This report follows a minibinder against the pyruvate/ketoisovalerate oxidoreductase catalytic domain-containing protein from Carboxydothermus. The chain shown may be one domain of that protein.

Target sequence: MGKNFLMAGFGGQGVLLMGELLAKAALLENKGVSWLPAYGPEMRGGTANCAVVIEEEGEVVSPLVFEPEVLVAFNKPSYLKFLPKTVPGGIVIVNSDLVDVKLSGPVRQVFLPANQACLELGSMKAVNIYLLGALIALTSVVKAETILGVLKEVFGPKGVYPLNEKAFWRGYDDAGKRANHVETVN

Starting binder sequence: LREKFPYLSEDDIEELEVIARVLNLMPDQEAEIFVQGKDGEERAKDIYKFLGEKGVKPSRVKVFIEN

Folding the sequences together gives this model.
Amino acid sequence: MGKNFLMAGFGGQGVLLMGELLAKAALLENKGVSWLPAYGPEMRGGTANCAVVIEEEGEVVSPLVFEPEVLVAFNKPSYLKFLPKTVPGGIVIVNSDLVDVKLSGPVRQVFLPANQACLELGSMKAVNIYLLGALIALTSVVKAETILGVLKEVFGPKGVYPLNEKAFWRGYDDAGKRANHVETVN
Amino acid sequence: LREKFPYLSEDDIEELEVIARVLNLMPDQEAEIFVQGKDGEERAKDIYKFLGEKGVKPSRVKVFIEN
Repeated sequence: MGKNFLMAGFGGQGVLLMGELLAKAALLENKGVSWLPAYGPEMRGGTANCAVVIEEEGEVVSPLVFEPEVLVAFNKPSYLKFLPKTVPGGIVIVNSDLVDVKLSGPVRQVFLPANQACLELGSMKAVNIYLLGALIALTSVVKAETILGVLKEVFGPKGVYPLNEKAFWRGYDDAGKRANHVETVN
Repeated sequence: LREKFPYLSEDDIEELEVIARVLNLMPDQEAEIFVQGKDGEERAKDIYKFLGEKGVKPSRVKVFIEN
């Protein structure tokens, strides 16, 4: 399921780090991976986007993601810009705390209260990890256990792995509950 | 760090550190970075300098200046 991913948001939301974690997990599972950042200046809340392509076998031929199969929209500008570019039948994971509109489209949209959920867990710095959990629940592109291993390696030395583990599973579980409802507004 | 990279914010540095780590992890990959707004050329110079200090050759990075 889903080989082309676009994570889109602003700098400081952990967009590129989410892409790094996904890419590391895919590499650990011996998959072909490409990673392509798109990053804007911070003078007025610059954009940060990350395209990740994962191939089960063989090398990735092109790192470019013109029509993502999975979009993770961290905020409203990213949602508005990239929703129309998402492949028909694709999956769109939306931070509902920052996106107050729902546009129509031939895609499966999953709205998740990532900011609120992470505040309940203790820190909004884990919003990217919450959304990563949702991504894994909806796509199974890599095993959850592989992601957790990467999270422990990255966050363990700083003493924040328990928070990020909780955020991961919270997003995973929240997305799993909403996956029983396919929404298209057409 | 602002003295060394006057055109990079703290958020810019955080994101560029991720880029450097991933490019060093995947040596066959290249990065495209899109810079918006005023001072785009100066920001691009700072980007290449920062990534170079992290071991990323300029040939692996293309910086595009967008209006």

The site combined a target helix (Leu16, Leu17, Glu20, Ala23, Lys24, Leu27), a neighboring strand (Val33 to Gly40) and loops bearing Gly11, Gly12, Pro41, Glu42, Arg44 and Lys125. It therefore offered greasy surface, exposed backbone and charges of both signs. The binder met it with its first helix, the loop after it and its first strand. Everything said here about structure and binding comes from computational prediction, not from measurement.

Each mutant was compared with the baseline, the best design so far. All changes are in the binder.

### Mutant 1: E30R, E32A, I33L

Glu30, in the loop, lightly touched the target's Trp35 and Leu36. On the strand, Glu32 packed against Leu36 and Ile33 against Tyr39. The mutant was predicted to destabilize the complex, so the baseline stayed. Ala32 and Leu33 made only slight contacts with the target strand. The smaller Ala32 probably covered Leu36 less well.

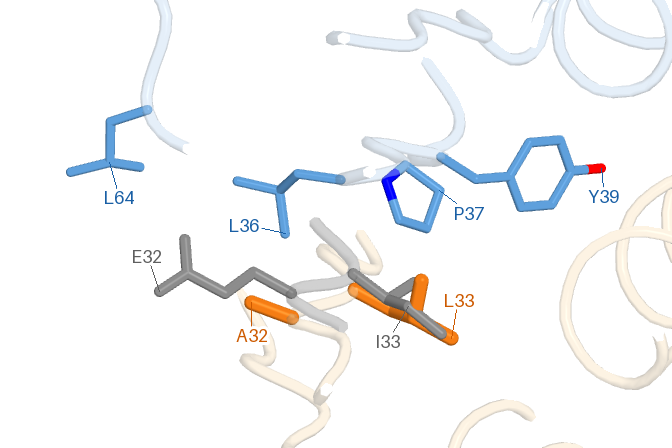
Close-up of E32A and I33L near target Leu36, Pro37 and Tyr39, with old side chains gray, new ones orange and target residues blue. Here and below, any dashes link polar atoms that lie close in one sampled model; the text follows the consensus of the predictions, so the two can differ.

### Mutant 2: E15F, V22K, E32W, Q36I

On the helix, Glu15 hydrogen-bonded to the backbone of the target's Gly12 and packed on Leu16 and Tyr39, while Val22 packed on Glu20 and Trp35. On the strand, Glu32 met Leu36 and Gln36 met Pro41. The combination was expected to reduce affinity greatly, and the baseline was kept. The new contacts could not be placed reliably. One likely cost was at position 15, where phenylalanine's side chain cannot hydrogen-bond to Gly12.

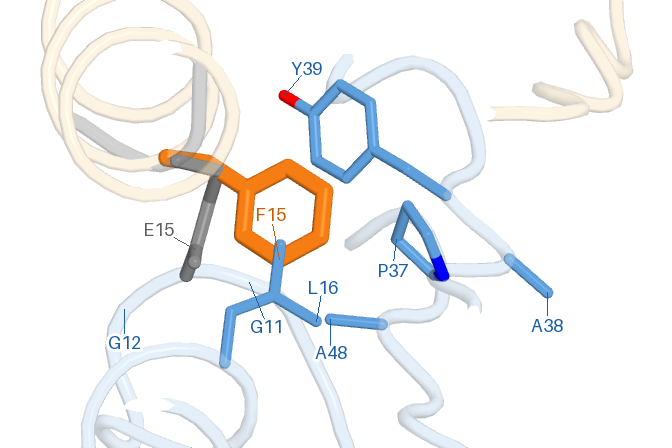
Close-up of E15F, laid onto the earlier design's pose, near target Gly12, Leu16 and Tyr39.

### Mutant 3: D11N, I19H, E30Q, R43E

Asp11 lay near the target's Glu42, a like charge. Ile19 packed on Leu16, Trp35 and Pro37, Glu30 brushed Trp35 and Leu36, and Arg43, on the second helix, packed on Pro41. Affinity was expected to fall, and the baseline did not change. No dependable interface was predicted, so new contacts cannot be described. Polar histidine may have suited the greasy surroundings of position 19 poorly.

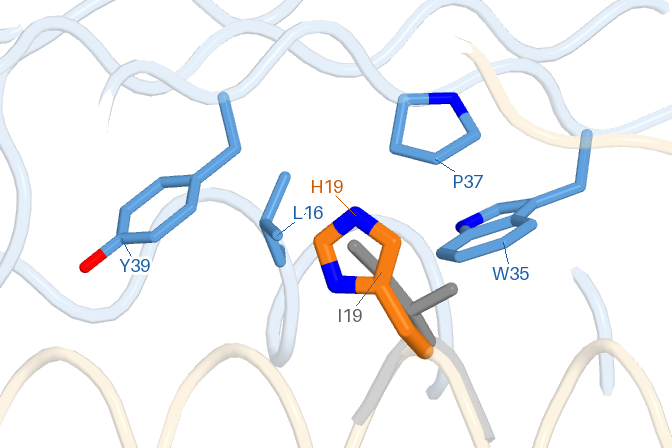
Close-up of I19H near target Leu16, Trp35, Pro37 and Tyr39.

### Mutant 4: R21E, E30R, A31L, E32R

Arg21, on the helix, formed a salt bridge with the target's Glu20. Glu30 lightly touched Trp35 and Leu36, Ala31 packed on Pro37, and Glu32 on Leu36. The mutant was predicted to destabilize the complex strongly and was dropped. Its binding pose was too uncertain to read. R21E probably hurt by setting a negative charge against Glu20.

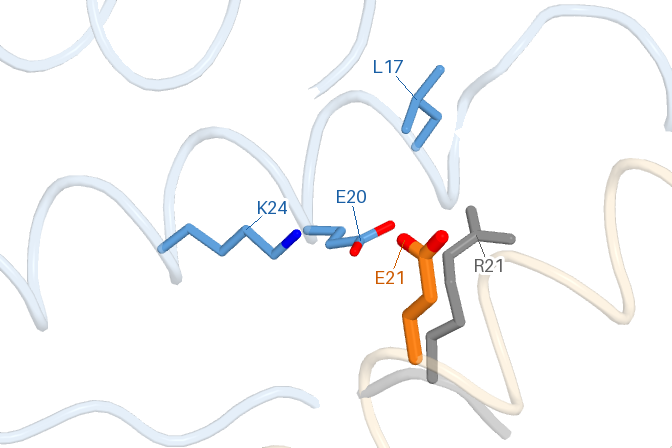
Close-up of R21E near target Leu17, Glu20 and Lys24.

### Mutant 5: D11E, D12L, E15V, Q29M

Asp12 hydrogen-bonded to the target's Tyr39 through both backbone and side chain. Glu15 bonded to the Gly12 backbone, Asp11 sat near Glu42, and Gln29, in the loop, packed on Ser34. A large loss of affinity was expected, leaving the baseline in place. The prediction gave no trustworthy new contacts. Leucine and valine have nonpolar side chains, which likely forfeited the side-chain hydrogen bonds at positions 12 and 15.

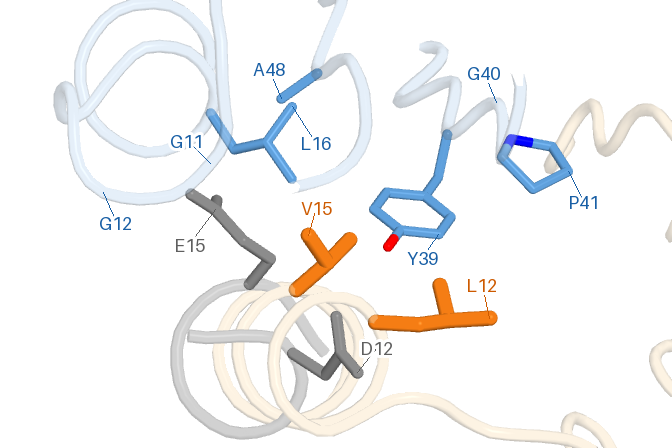
Close-up of D12L and E15V near target Gly12, Leu16 and Tyr39.

### Mutant 6: S9Q, I19K, E30D

Ser9, in the loop before the helix, packed on the target's Glu42. Ile19 packed on Leu16, Trp35 and Pro37, and Glu30 grazed Trp35 and Leu36. The complex was predicted to be strongly destabilized, and the baseline stood. Where the new side chains would sit remained unclear. Lysine probably brought an unwelcome charge into the greasy contact made by Ile19.

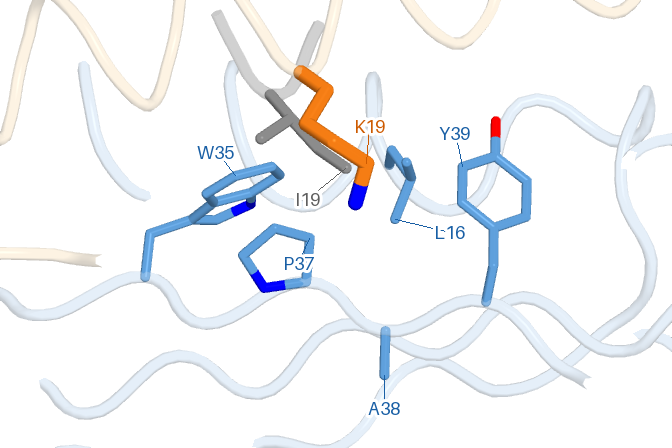
Close-up of I19K near target Leu16, Trp35, Pro37 and Tyr39.

### Mutant 7: E15D, V22M, E30T

Glu15 held the target's Gly12 backbone and packed on Leu16 and Tyr39. Val22 packed on Glu20 and Trp35, and Glu30 lightly touched Trp35 and Leu36. This mutant was predicted to stabilize the complex and became the new baseline. Asp15 and Met22 kept their predecessors' contacts, while Thr30 touched only Leu36. Asp11 gained packing on Gly12, but Gln29, Ala31 and Phe34 each lost a contact. These contacts do not explain the gain, which belongs to the three changes together.

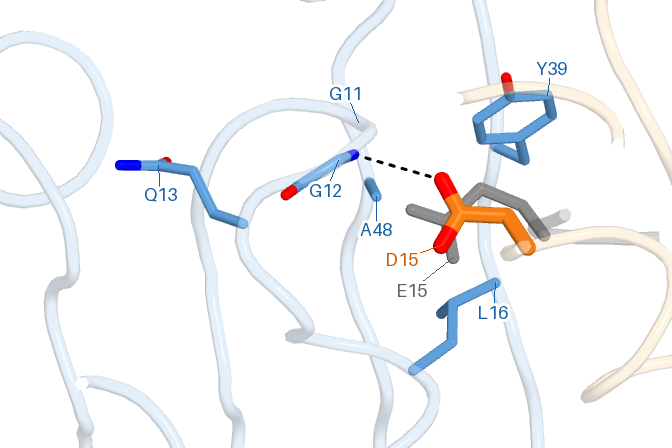
Close-up of E15D near target Gly12, Leu16 and Tyr39.

### Mutant 8: D12Y, M22F, F34Y, E66L

Asp12's side chain hydrogen-bonded to the target's Tyr39, and Met22 packed on Glu20 and Trp35. Phe34, on the strand, shared a backbone hydrogen bond with Tyr39 and packed on Gly40. Glu66, on the second strand, had no steady contact. Affinity was expected to drop sharply, and the baseline was retained. No reliable pose emerged to show why. Phenylalanine's bulkier ring may have fitted less well than methionine at position 22.

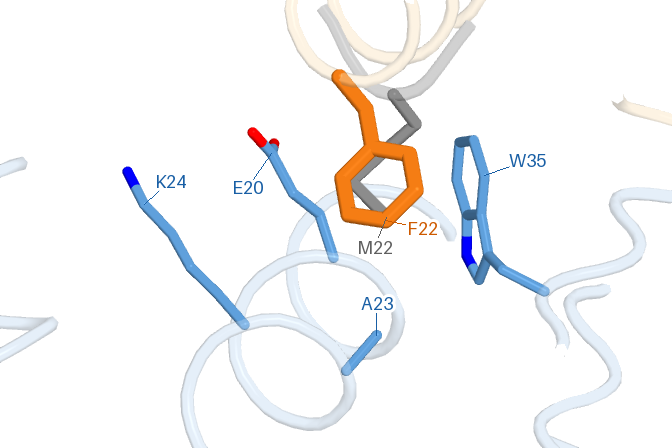
Close-up of M22F near target Glu20, Ala23, Lys24 and Trp35.

### Mutant 9: D11K, E17K, Q36K, K62R

Asp11 packed on the target's Gly11 and Gly12. Glu17, Gln36 and Lys62 had no steady contacts. The mutant was expected to reduce affinity and was not carried forward. Lys11 kept only the Gly12 contact, Lys36 came lightly against Arg44, and the other two still reached nothing. Placing Lys36 beside Arg44, another positive charge, was probably unfavorable.

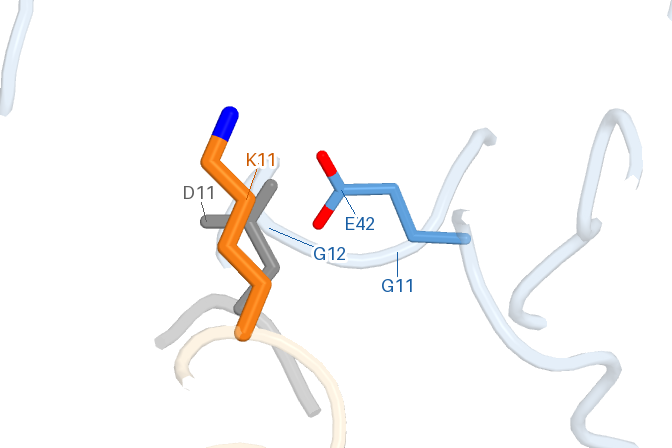
Close-up of D11K near target Gly11, Gly12 and Glu42.

### Mutant 10: I33A, F34M, E66Q

Ile33 packed on the target's Tyr39. Phe34 packed on Gly40 and shared its backbone hydrogen bond with Tyr39, while Glu66 touched nothing steadily. A strong destabilization was predicted, so the baseline held. The binder shifted on the target: Ala33 only brushed Leu36, Met34 kept the backbone bond but packed on Leu64, and Met26 lost Trp35. The small alanine probably left too little side chain to replace Ile33's packing.

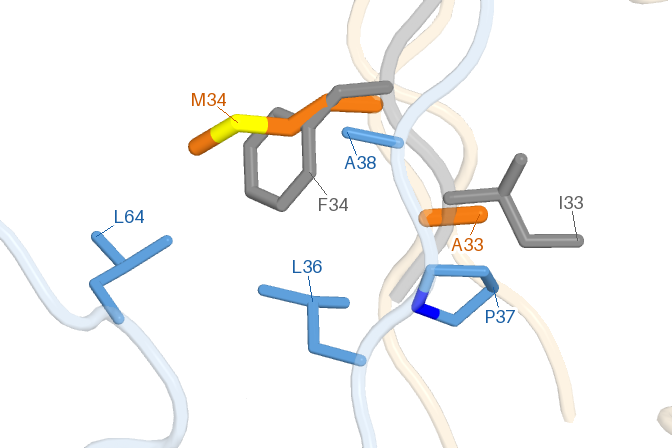
Close-up of I33A and F34M near target Leu36, Pro37, Ala38 and Leu64, with the old binder laid onto the new pose.

### Mutant 11: Q29T, F34H, R43E, E66W

Gln29 lightly touched the target's Ser34 and Trp35. Phe34 packed on Gly40 and shared the backbone bond with Tyr39. Arg43 and Glu66 had no steady contacts. The mutant was predicted to stabilize the complex greatly, and it replaced the baseline. His34 kept the backbone bond but not the Gly40 packing, Thr29 only grazed Trp35, and Glu43 and Trp66 still lacked steady contacts. Nothing in these contacts accounts for so large a gain, and the four changes cannot be separated.

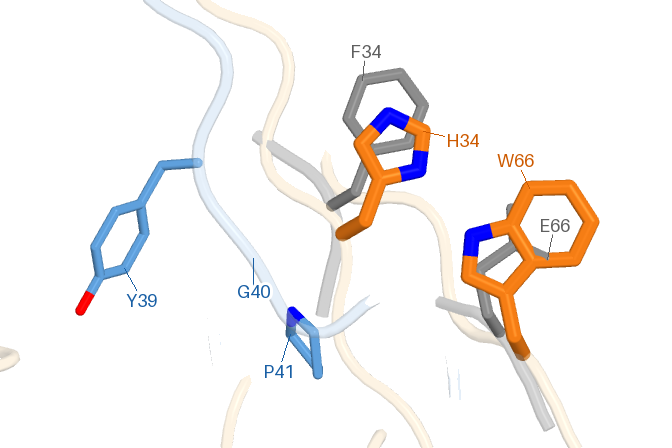
Close-up of F34H and E66W, with target Tyr39, Gly40 and Pro41.

### Mutant 12: E14Y, V18L, H34Y

Glu14, on the helix, lightly touched the target's Lys125. Val18 packed on Leu16, Leu17, Glu20 and Trp35, and His34 shared the backbone bond with Tyr39. Affinity was expected to fall steeply, and the baseline survived. Leu18 kept Val18's contacts, Tyr34 added packing on Ala38, and Tyr14 moved to a light touch on Leu17. However, Asp15 lost its hydrogen bond to Gly12, a likely part of the cost.

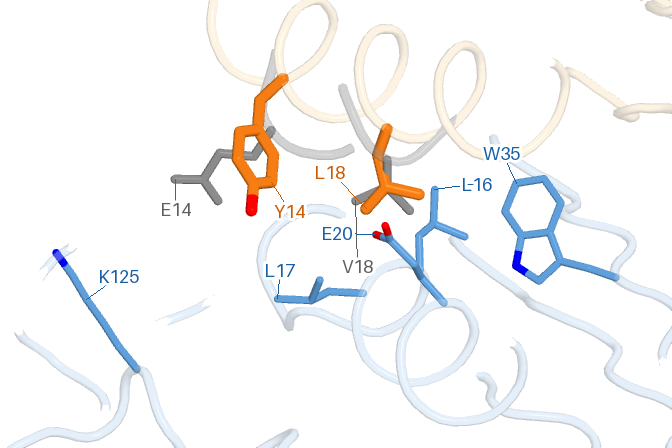
Close-up of E14Y and V18L near target Leu16, Leu17, Glu20, Trp35 and Lys125.

### Mutant 13: D11N, I19V, R21V, Q36M

Asp11 packed on the target's Gly12, and Ile19 on Leu16 and Tyr39. Arg21 bridged to Glu20 with Lys24 nearby, and Gln36 brushed Glu42 and Arg44. The complex was predicted to be far less stable, and the baseline remained. Asn11 kept Gly12, but Val19 packed only on Trp35. Met36 gained a backbone hydrogen bond to Arg44, and Asp39 a salt bridge to it. These gains apparently did not compensate for losing the Arg21 salt bridge, which uncharged valine cannot form.

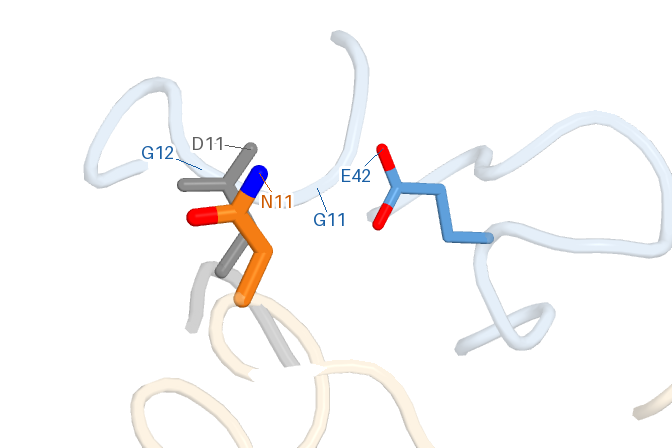
Close-up of D11N near target Gly11, Gly12 and Glu42.

### Mutant 14: E14Q, I19S, M22P

Glu14 touched the target's Lys125 lightly, Ile19 packed on Leu16 and Tyr39, and Met22 on Glu20 and Trp35. A large loss of affinity was expected, and the baseline was unchanged. The predicted interface was too uncertain to interpret. Proline fits poorly within a helix, so M22P may have disturbed the binder's main contact surface.

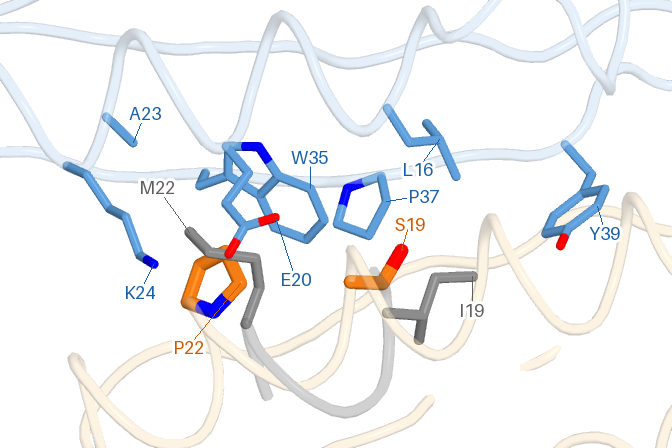
Close-up of I19S and M22P near target Leu16, Glu20, Trp35 and Tyr39.

### Mutant 15: D15F, I33F, N67Y

Asp15 hydrogen-bonded to the target's Gly12 backbone and packed on Leu16 and Tyr39. Ile33 lightly touched Tyr39, and Asn67, at the chain end, reached nothing steadily. The mutant was predicted to destabilize the complex strongly and was set aside. Its contacts could not be assigned with confidence. As with E15F, a nonpolar ring probably could not replace the acid's hydrogen bond.

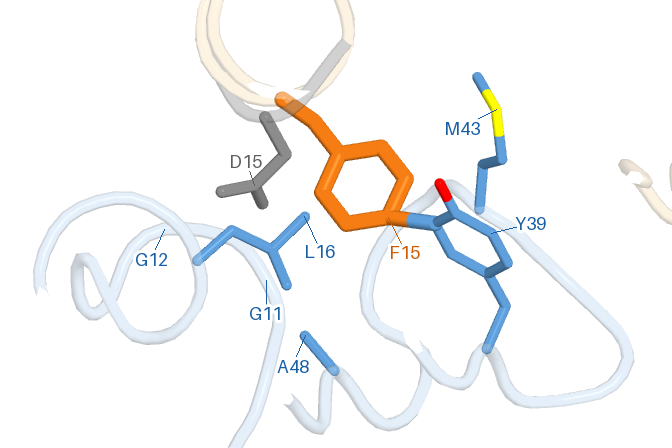
Close-up of D15F near target Gly12, Leu16 and Tyr39.

### Mutant 16: D11S, I19Y, R21Q, N67G

Asp11 packed on the target's Gly12, Ile19 on Leu16 and Tyr39, and Arg21 formed its salt bridge with Glu20. Asn67 had no steady contact. Affinity was expected to decline greatly, so the baseline persisted. No firm binding pose was found. Glutamine is uncharged, so R21Q likely gave up the charge pairing with Glu20.

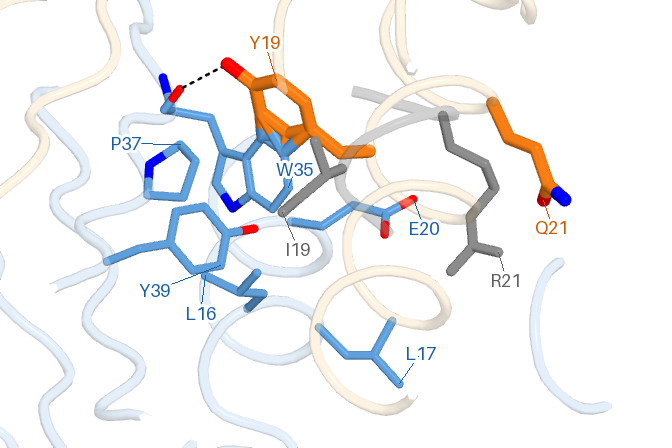
Close-up of I19Y and R21Q near target Leu16, Glu20, Trp35 and Tyr39.

### Mutant 17: D15E, V18L, N67G

Asp15 held the target's Gly12 backbone and packed on Leu16 and Tyr39. Val18 packed on Leu16, Leu17, Glu20 and Trp35, and Asn67 touched nothing steadily. Strong destabilization was predicted, and the baseline was kept. Glu15 retained its packing but lost the hydrogen bond, a probable cost, although Glu15 had made that bond in the starting design. Leu18 matched Val18's contacts. Asp11 lost Gly12, Ile19 exchanged Tyr39 for Trp35, and Met22 gained Lys24.

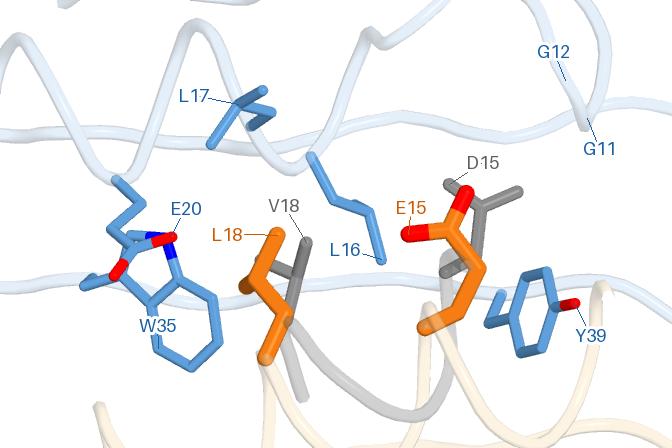
Close-up of D15E and V18L near target Gly12, Leu16, Leu17, Glu20 and Trp35.

### Mutant 18: M22V, T29Q, H34F

Met22 packed on the target's Glu20 and Trp35, Thr29 grazed Trp35, and His34 shared the backbone bond with Tyr39. The mutant was expected to reduce affinity greatly, and the baseline stayed. Val22 kept both contacts, Gln29 packed on Ser34, and Phe34 packed on Ala38 with backbone bonds to Tyr39 and Gly40. Ala31 and Glu32 also gained packing. The contacts therefore do not explain the loss.

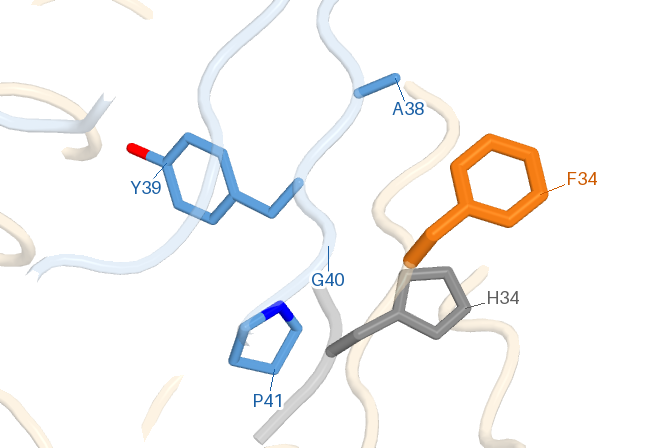
Close-up of H34F near target Ala38, Tyr39, Gly40 and Pro41.

### The best design

The best design overall was mutant 11, which also carries the changes of mutant 7. It was predicted to bind far better than the start, with a confidently modelled interface.

Final binder sequence: LREKFPYLSEDDIEDLEVIARMLNLMPDTTAEIHVQGKDGEEEAKDIYKFLGEKGVKPSRVKVFIWN

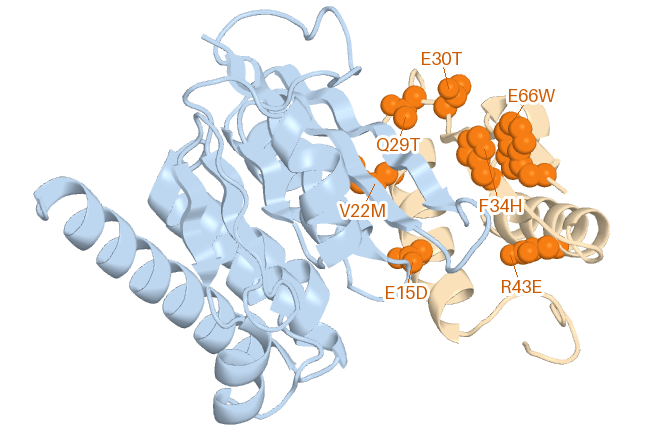
The whole final complex, with the target pale blue, the binder pale orange and the side chains that differ from the start shown as orange spheres.

### What this target wants from a binder

The predictions favored a helix that combines acids, a greasy face and one positive charge. No change was tested alone, so each lesson is provisional.

Position 15 favored an acid that reaches the target's Gly12 backbone. Aspartate served in the best design, while phenylalanine and valine appeared only in losing mutants. Position 12 favored aspartate, facing Tyr39. Aspartate also remained at 11, though its role there is less clear.

Position 19 favored isoleucine against Leu16 and its neighbors; histidine, lysine, serine, tyrosine and even valine all came in losing sets. Position 18 favored valine over leucine, for reasons the contacts do not show. Position 22 favored methionine beside Glu20 and Trp35, over valine, lysine, phenylalanine or proline. Position 21 favored arginine, opposite Glu20; a negative or uncharged replacement is best avoided. Leu25 and Met26 supplied further greasy contacts but were never varied.

On the strand, position 34 favored histidine, while the backbone bond to Tyr39 survived wherever the pose was clear. Isoleucine at 33 outlasted leucine, alanine and phenylalanine. Near Arg44, another positive charge at 36 looks unwise. Thr29, Thr30, Glu43 and Trp66 belong to the best design, but their separate contributions remain unknown.